Engineer: The target is ribosome maturation factor RimP from Bacillota: MDRALLRDKDFVRFAGEIVDVSLYKAVDGRKAYQGRLVGIEDGKIILTDEQDNRIEFPREQVAKTKLAVIF

The starting antibody Fv, with its heavy chain (HC) and light chain (LC) each numbered sequentially, is: VH: QVQLQQPGTELVKPGASVKLSCKASGYTFTSHAMHWVKQRPGQGLEWIGHIYPLKGITNYNEKFKRMATLTVDKSSSTAYMQLSSLTSEDSAVYYCARGMRGDQLIMDYWGQGTSVTVSS VL: EIQMTQTTSSLSASLGDRVTISCRASQDIDNELNWYQQKPDGTVKLLIYYASNLESGVPSRFSGSGSGTDYSLTISNLEQEDIATYFCQQSDSLPLTFGGGTKLEIK

Predicted structure:
């Protein structure tokens, strides 16, 4: 299950899936986030957390996005 | 029983707008993108765009971006497409189609289509 | 954008025949190729996704093959209900694009 999201279309095609996002620099003390992918809009990758809150990352801040392994 | 209900026909005058509906049932509406596809009589299929209902994220074919607006009403599980400034070239059947979980770019269930006729 | 070509626009065959419908992409689409059936009444169904995966509920006489730029849909043992227009669609790039369709008729 090592599916990295590399192209903009990947953030569209995998909408609704849980992803792991790795950042180049920490935001709020964290370099790693997990959430439900919503899409990409205006150069920002958009997730939701477990409370359905919107979380956005400018694409240039994201080092890697991968489909999460869910047990 | 996934179903996408679309009205059968719409008659509009040139220069007017129309808002087409697609009522979804039988699945979790917010988990699947909704695509819109145009087919002129005797012609192939053209992708207009899609909307991911959870947060209303849209992607448009640039060809249609100036005339089509995609929205959803999550409370009624209904997707809408507004087409504006219609001409005779816009007379066509317009389908809504559901995106597949795991790859929202694949359209796994289609509505019956709405036949839009633009006439003077 | 990626252009999808179905060279054969219309195809006639007899009941029980094996028919093959071709689809070519203007560039490598890495098996991100889907097939749809449009019945004469306008009803559209997904048949095949990712070039060769059969959608649930689709008869096993339908199969898909191909790679790179060249893809095919095969219908073995043709039945009356298979009268339809068949469209390929690439999902490798936005905008999504369709082939022009192949109308299948019974002799």
């Amino acid at each position: 299950m090592d599916r990295a999201l590399l192209r903009d279309k990947d953030f569209v095609r995998f909408a609704g899936e849980i992803v792991d996002v790795s950042l180049y620099k920490a935001v709020d003390g964290r370099k790693a986030y997990q959430g439900r992918l919503v899409g990409i809009e205006d150069g920002k990758i958009i997730l939701t957390d477990e409370q359905d809150n919107r979380i956005e990352f400018p694409r240039e801040q994201v080092a890697k996005t991968k489909l999460a392994v869910i047990f | 029983q996934v179903q996408l209900q679309q009205p059968g026909t719409e008659l509009v005058k040139p220069g007017a707008s129309v808002k087409l509906s697609c009522k979804a049932s039988g699945y979790t509406f917010t988990s699947h993108a909704m695509h819109w596809v145009k087919q002129r009589p005797g012609q192939g299929l053209e992708w207009i765009g899609h909307i991911y209902p959870l947060k209303g994220i849209t992607n448009y074919n640039e060809k249609f971006k100036r005339m089509a607006t995609l929205t959803v009403d999550k409370s009624s599980s209904t997707a809408y497409m507004q087409l504006s400034s219609l001409t005779s070239e816009d007379s066509a059947v317009y389908y809504c189609a559901r995106g597949m979980r795991g790859d929202q770019l694949i359209m796994d269930y289609w509505g019956q289509g709405t036949s839009v006729t633009v006439s003077s | 954008e990626i252009q999808m070509t179905q060279t054969t626009s219309s195809l006639s065959a007899s009941l029980g025949d094996r028919v093959t419908i071709s689809c070519r992409a203007s560039q490598d689409i890495d098996n991100e190729l889907n097939w749809y059936q449009q019945k004469p009444d306008g009803t559209v169904k997904l048949l095949i996704y990712y070039a060769s995966n059969l959608e649930s509920g689709v008869p096993s006489r339908f199969s898909g093959s191909g790679s790179g730029t060249d893809y095919s849909l095969t219908i073995s043992n043709l039945e009356q209900e298979d009268i339809a227009t068949y469209f390929c669609q690439q999902s490798d790039s936005l905008p999504l694009t369709f082939g022009g369709g192949t109308k299948l008729e019974i002799k």

Analyst: All structures and binding changes here are computed predictions, unconfirmed by measurement.

Engineer: HC Y52 rests against target A15 and V38. It and HC R101 both hydrogen-bond to the G16 backbone, and R101 salt-bridges to E17 near the like-charged R36. True or false: HC Y52H/R101T binds less well than the starting template.

Analyst: True, predicted binding is far weaker. H52 only grazes A15 and V38, and T101 has no stable contact. Losing both bonds to G16 may contribute, but the two mutations can't be separated here.

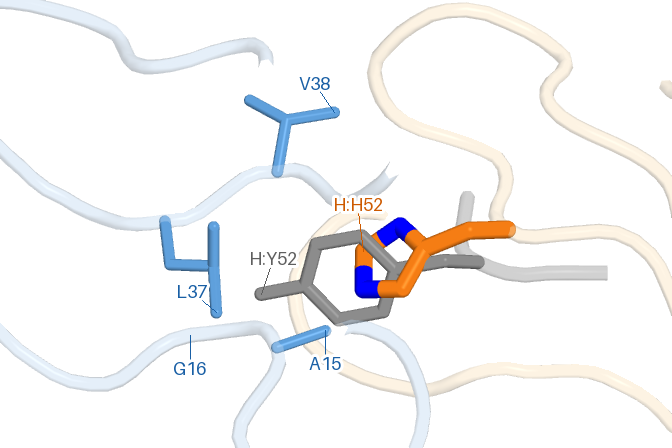
HC Y52H beside target A15, G16, L37 and V38, with the old side chain gray, the new one orange and target residues blue. Throughout, dashed lines are the polar contacts of just the one model drawn; a bond that most other predictions lack is treated as absent in the text.

Engineer: HC L105 lies against target K9 and R13. Characterise the effect of HC L105Y.

Analyst: Unfavourable: modelled binding suffers. Y105 touches only R13, and the pose shifts, making some new contacts but pulling HC Y52 off A15, G16 and V38. The larger ring probably doesn't fit the original arrangement.

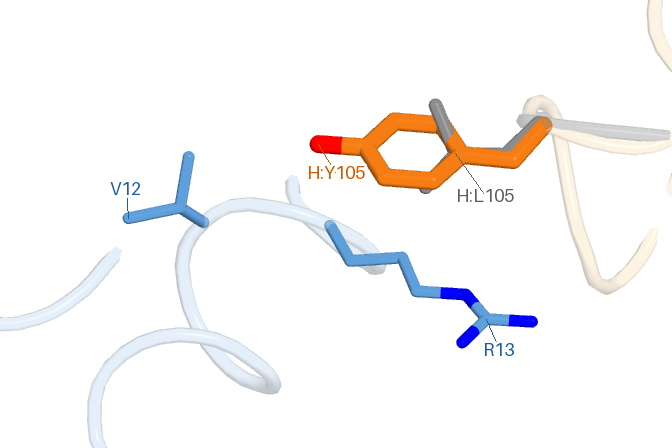
HC L105Y with target V12 and R13, the template laid onto the mutant's pose.

Engineer: LC D92 has salt bridges and backbone hydrogen bonds to target R7 and K9, while LC S93 just brushes R7. How does LC D92E/S93Y affect the thermodynamic favourability of binding?

Analyst: It is predicted to go down. E92 keeps both salt bridges but loses the backbone bond to R7, and Y93 adds bulk with little contact. Elsewhere, the bridges from LC E32 to target K9 and HC K55 to target D52 disappear, perhaps outweighing the contacts gained.

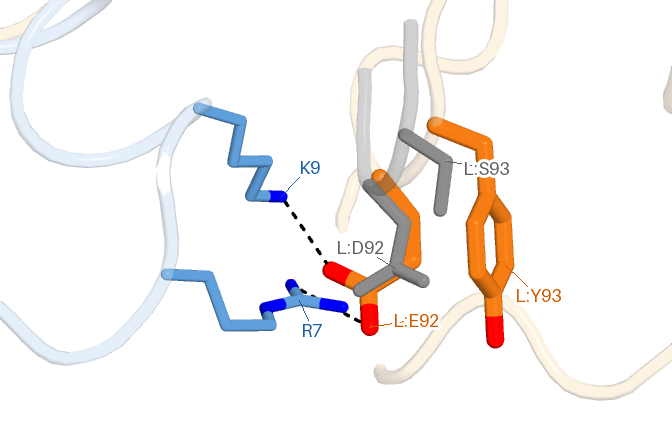
LC D92E/S93Y with target R7 and K9.

Engineer: LC L94 makes only glancing contact with target V12. Is the LC L94H mutant a weaker or stronger partner?

Analyst: Much weaker, the prediction suggests. No reliable pose emerges, so contacts can't explain it. Possibly a polar ring sits poorly beside the hydrophobic valine.

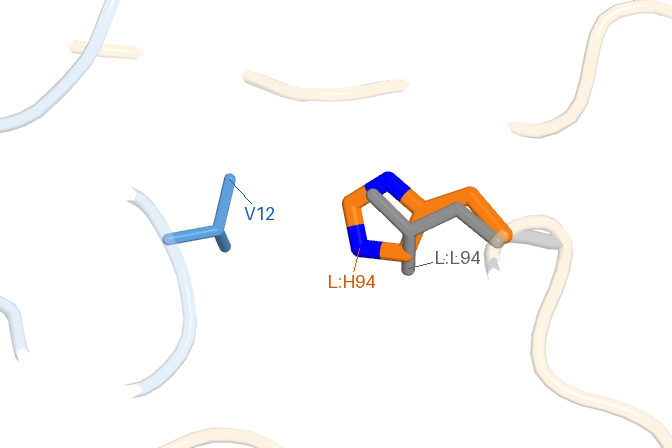
LC L94H near target V12, the mutant laid onto the template's pose.

Engineer: LC E32 salt-bridges to target K9 and R13, and LC D92 to R7 and K9. What's LC E32M/D92E likely to do to binding?

Analyst: Likely diminish it, by the predictions. M32 hardly reaches R13, and E92 holds only K9. The mutant seems to give up charge pairs on this basic patch without much packing in return.

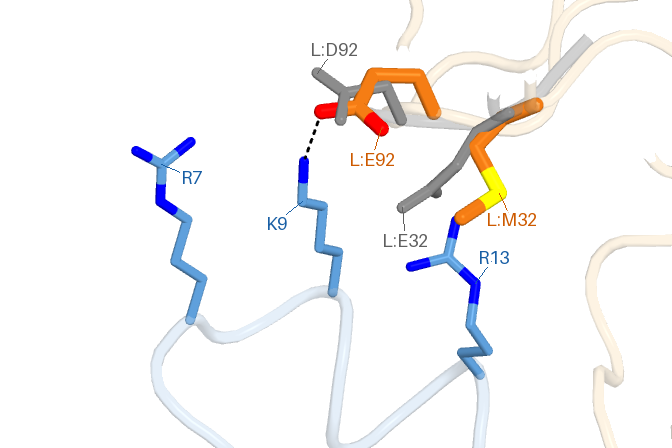
LC E32M/D92E with target R7, K9 and R13.

Engineer: HC D103 and Q104 both press against target R13. Q104 also touches A15 and hydrogen-bonds to the backbones of R13 and A15. Tell me what HC D103N/Q104E does to affinity.

Analyst: It lowers predicted affinity sharply. Both residues stay on R13, but E104 loses A15. Glutamate lacks glutamine's amide hydrogen-bond donor, a plausible cause, though D103N may share the blame.

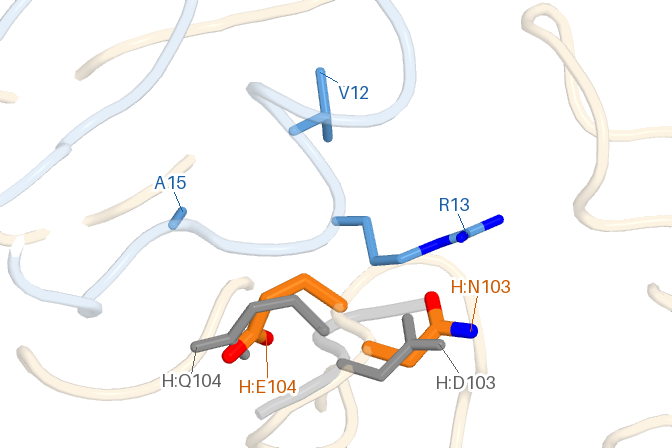
HC D103N/Q104E with target V12, R13 and A15.

Engineer: HC K55 lies across target V38 and T48, with a salt bridge and a hydrogen bond to D52. True or false: HC K55L binds less well than the template.

Analyst: False; it is predicted to bind better, and becomes the template. L55 gives up D52, keeps V38 and T48, and adds packing against R54. This strand surface apparently rewards hydrophobic cover more than a charge pair, which may be worth little in competition with water.

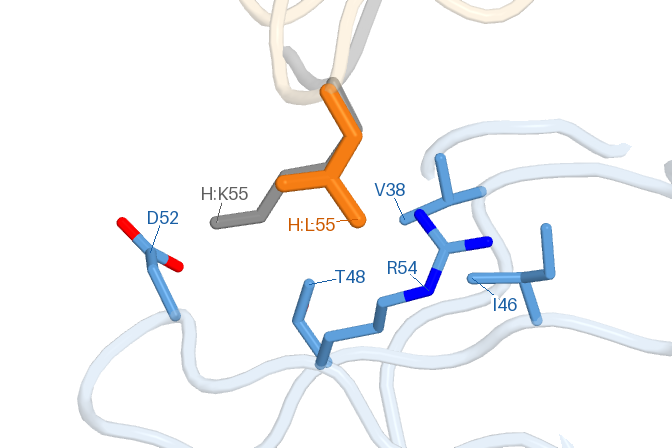
HC K55L with target V38, I46, T48, D52 and R54.

Engineer: HC Y52 still contacts target A15, G16 and V38, while LC S93 now has no lasting contact. Characterise the effect of HC Y52L with LC S93G.

Analyst: Strongly unfavourable in the model. L52 retains only A15, HC L55 slips off T48, and G93 makes no stable contact. As with histidine, the replacement seems to lack tyrosine's reach and its bond to G16, although neither was tried alone.

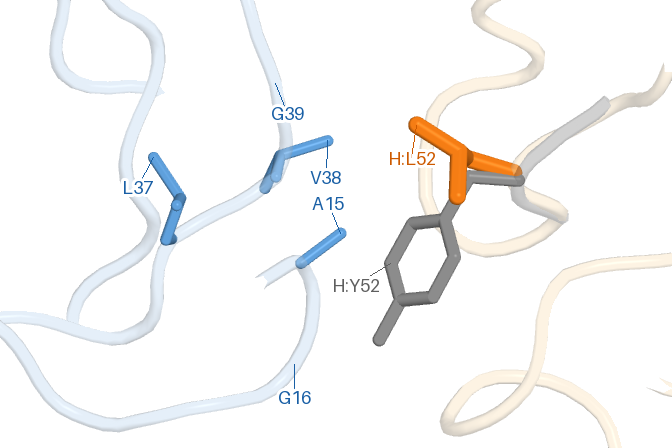
HC Y52L with target A15, G16, L37, V38 and G39.

Engineer: HC L55 covers target V38, T48 and R54, and HC D103 leans on R13. How does HC L55V/D103E affect the favourability of binding?

Analyst: Computed favourability falls steeply. E103 gains a salt bridge to R13, but V55 reaches only V38, and HC R101 loses its bond to G16. Valine may be too short for this patch, though its effect isn't isolated.

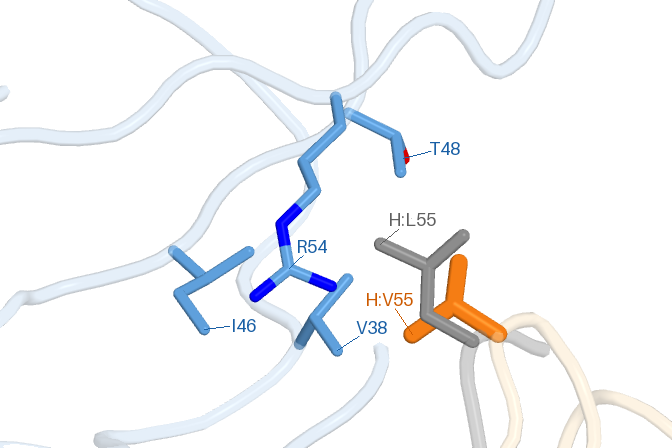
HC L55V with target V38, I46, T48 and R54.

Engineer: HC R101 bonds to target G16 and E17 but sits close to R36. Is the HC R101I mutant a weaker or stronger partner?

Analyst: Apparently neither: predicted binding is about the same, so the template stands. I101 merely skims E17. Relief from repulsion by R36 may offset the lost bonds. That also points tentatively to Y52H in the earlier Y52H/R101T result.

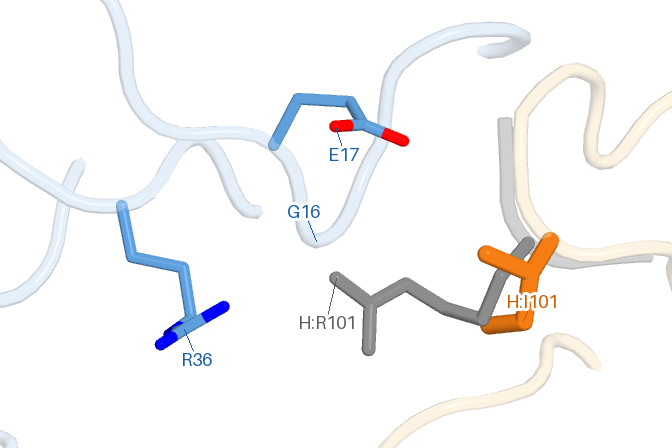
HC R101I with target G16, E17 and R36.

Engineer: LC D92 still pairs with target R7 and K9. What's LC D92E alone likely to do?

Analyst: Likely little; the prediction is about level, and D92 stays. E92 loses the backbone bond to R7 but keeps both salt bridges, so either acid seems to serve. S93Y and E32M become the likelier causes of the earlier declines, though those came on the previous template.

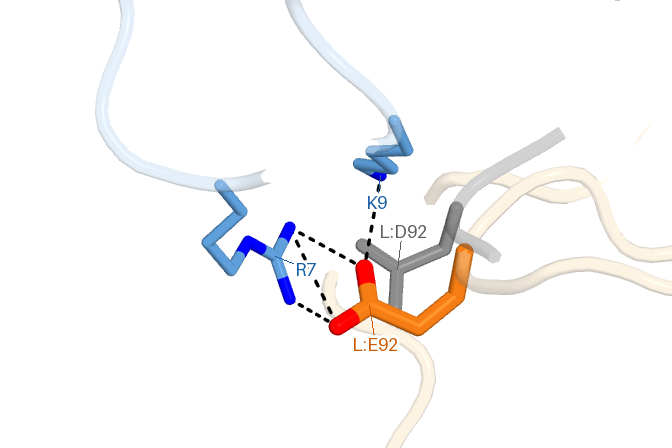
LC D92E with target R7 and K9.

Engineer: HC R101 engages target G16 and E17, and LC D92 engages R7 and K9. Tell me what HC R101T with LC D92Y does to affinity.

Analyst: It lowers expected affinity greatly. T101 has no persistent contact. Y92 lies against R7 and hydrogen-bonds to it and K9, but both salt bridges are gone. Since position 101 tolerates isoleucine, I suspect the missing acid, although threonine appears only in poorly ranked mutants and can't be cleared.

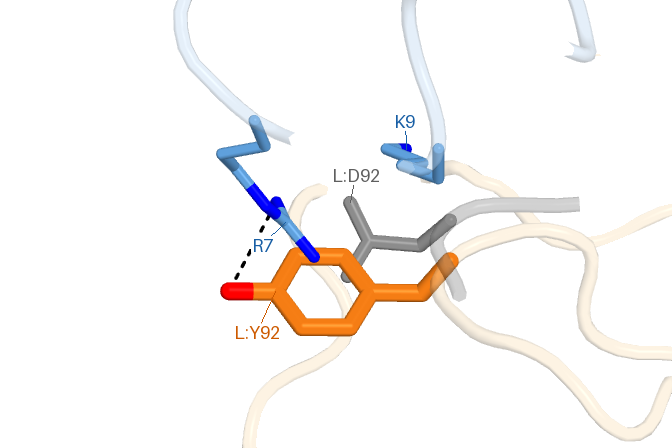
LC D92Y with target R7 and K9.

Engineer: HC D103 and L105 both rest on target R13 in this template. True or false: HC D103P/L105Q binds less well.

Analyst: True, it is predicted to bind far less well. There is no trustworthy pose to read contacts from. Proline could distort CDR-H3, and glutamine could weaken its hydrophobic packing, but both ideas are conjecture.

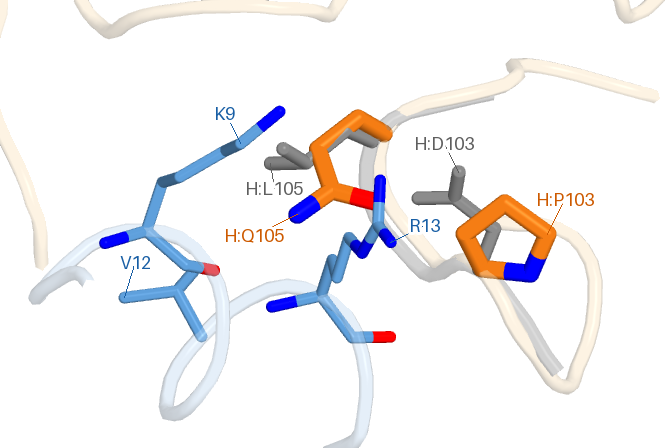
HC D103P/L105Q with target K9, V12 and R13, the mutant laid onto the template's pose.

Engineer: HC G102 hydrogen-bonds through its backbone to target E17, and LC E32 salt-bridges to K9 and R13. Characterise the effect of HC G102H with LC E32Y.

Analyst: Favourable: predicted binding improves, and this becomes the template. H102 keeps the backbone bond and adds packing and another hydrogen bond to E17. Y32 lies against R13, the LC S91 and D92 backbones bond to R13, and LC L94 settles onto V12. These gains seem to outweigh losing E32's bridges and those from HC R101 to E17 and LC D92 to R7. Neither mutation can claim the credit alone.

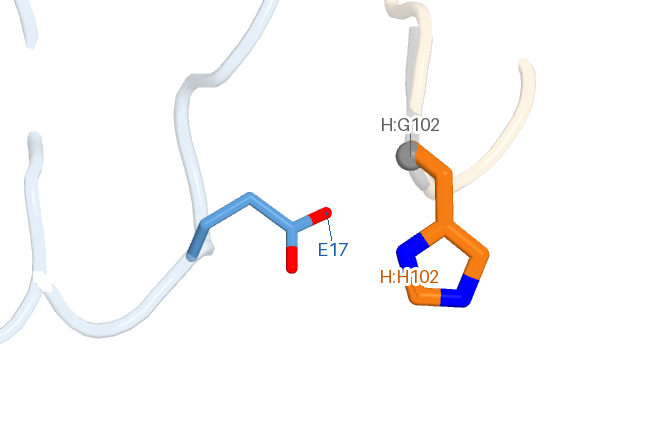
HC G102H with target E17.

Engineer: HC L54 sits on target V38 and T48, and LC Y32 on R13. How does HC L54D with LC Y32K affect the favourability of binding?

Analyst: It is essentially unaffected in the model, so the template is kept. D54 only brushes R36, V38 and T48, while K32 lies against R13 despite their like charges. New packing of HC N59 on V12 and HC H102 on F71 may compensate, but the contacts don't clearly explain the result.

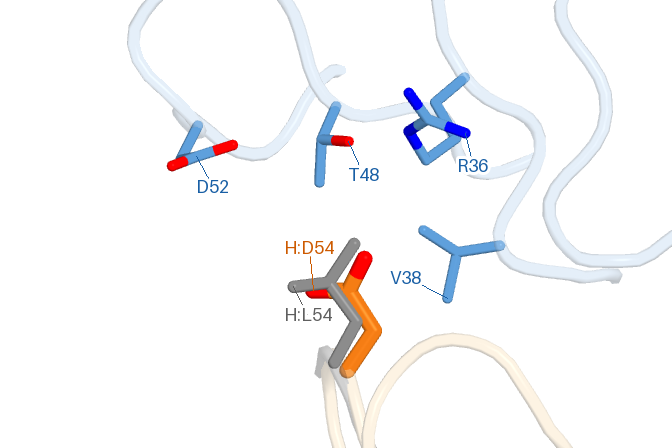
HC L54D with target R36, V38, T48 and D52.

Engineer: Which design is best overall?

Analyst: The one carrying HC K55L/G102H and LC E32Y, predicted to bind far better than the start, with a confidently modelled interface: VH: QVQLQQPGTELVKPGASVKLSCKASGYTFTSHAMHWVKQRPGQGLEWIGHIYPLLGITNYNEKFKRMATLTVDKSSSTAYMQLSSLTSEDSAVYYCARGMRHDQLIMDYWGQGTSVTVSS VL: EIQMTQTTSSLSASLGDRVTISCRASQDIDNYLNWYQQKPDGTVKLLIYYASNLESGVPSRFSGSGSGTDYSLTISNLEQEDIATYFCQQSDSLPLTFGGGTKLEIK

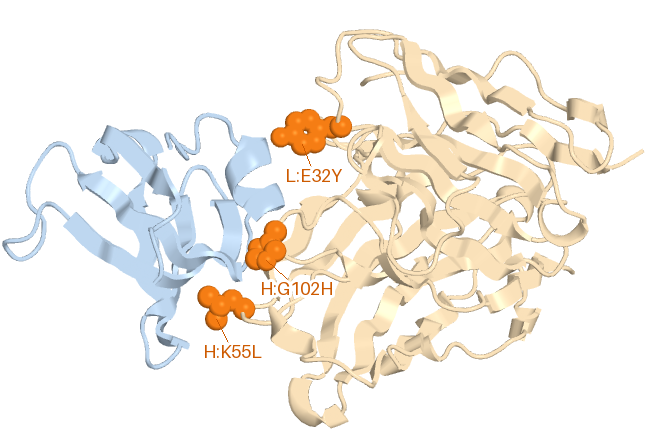
The whole final complex, with the target pale blue, the binder pale orange and side chains that differ from the start as orange spheres.

Engineer: What does this target want from a binder?

Analyst: The predictions favour hydrophobic cover on target V38, T48 and R54, with leucine at HC 55, and a tyrosine at HC 52 spanning A15, G16 and V38. Around target R13 and A15, they favour keeping HC D103, Q104 and L105, with LC L94 beside V12. Target K9 suits an acid at LC 92. Histidine at HC 102 against E17 and tyrosine at LC 32 against R13 are favoured as a pair, while HC 54 and 101 appear to allow some change.

Avoid a bulky ring at HC 105 and histidine at LC 94. On evidence from double mutants only, also avoid shortening HC 52 or 55, replacing the amide at HC 104, putting proline at HC 103, or removing the charge at LC 92. Salt bridges alone are a poor guide, since both predicted improvements give some up while gaining packing.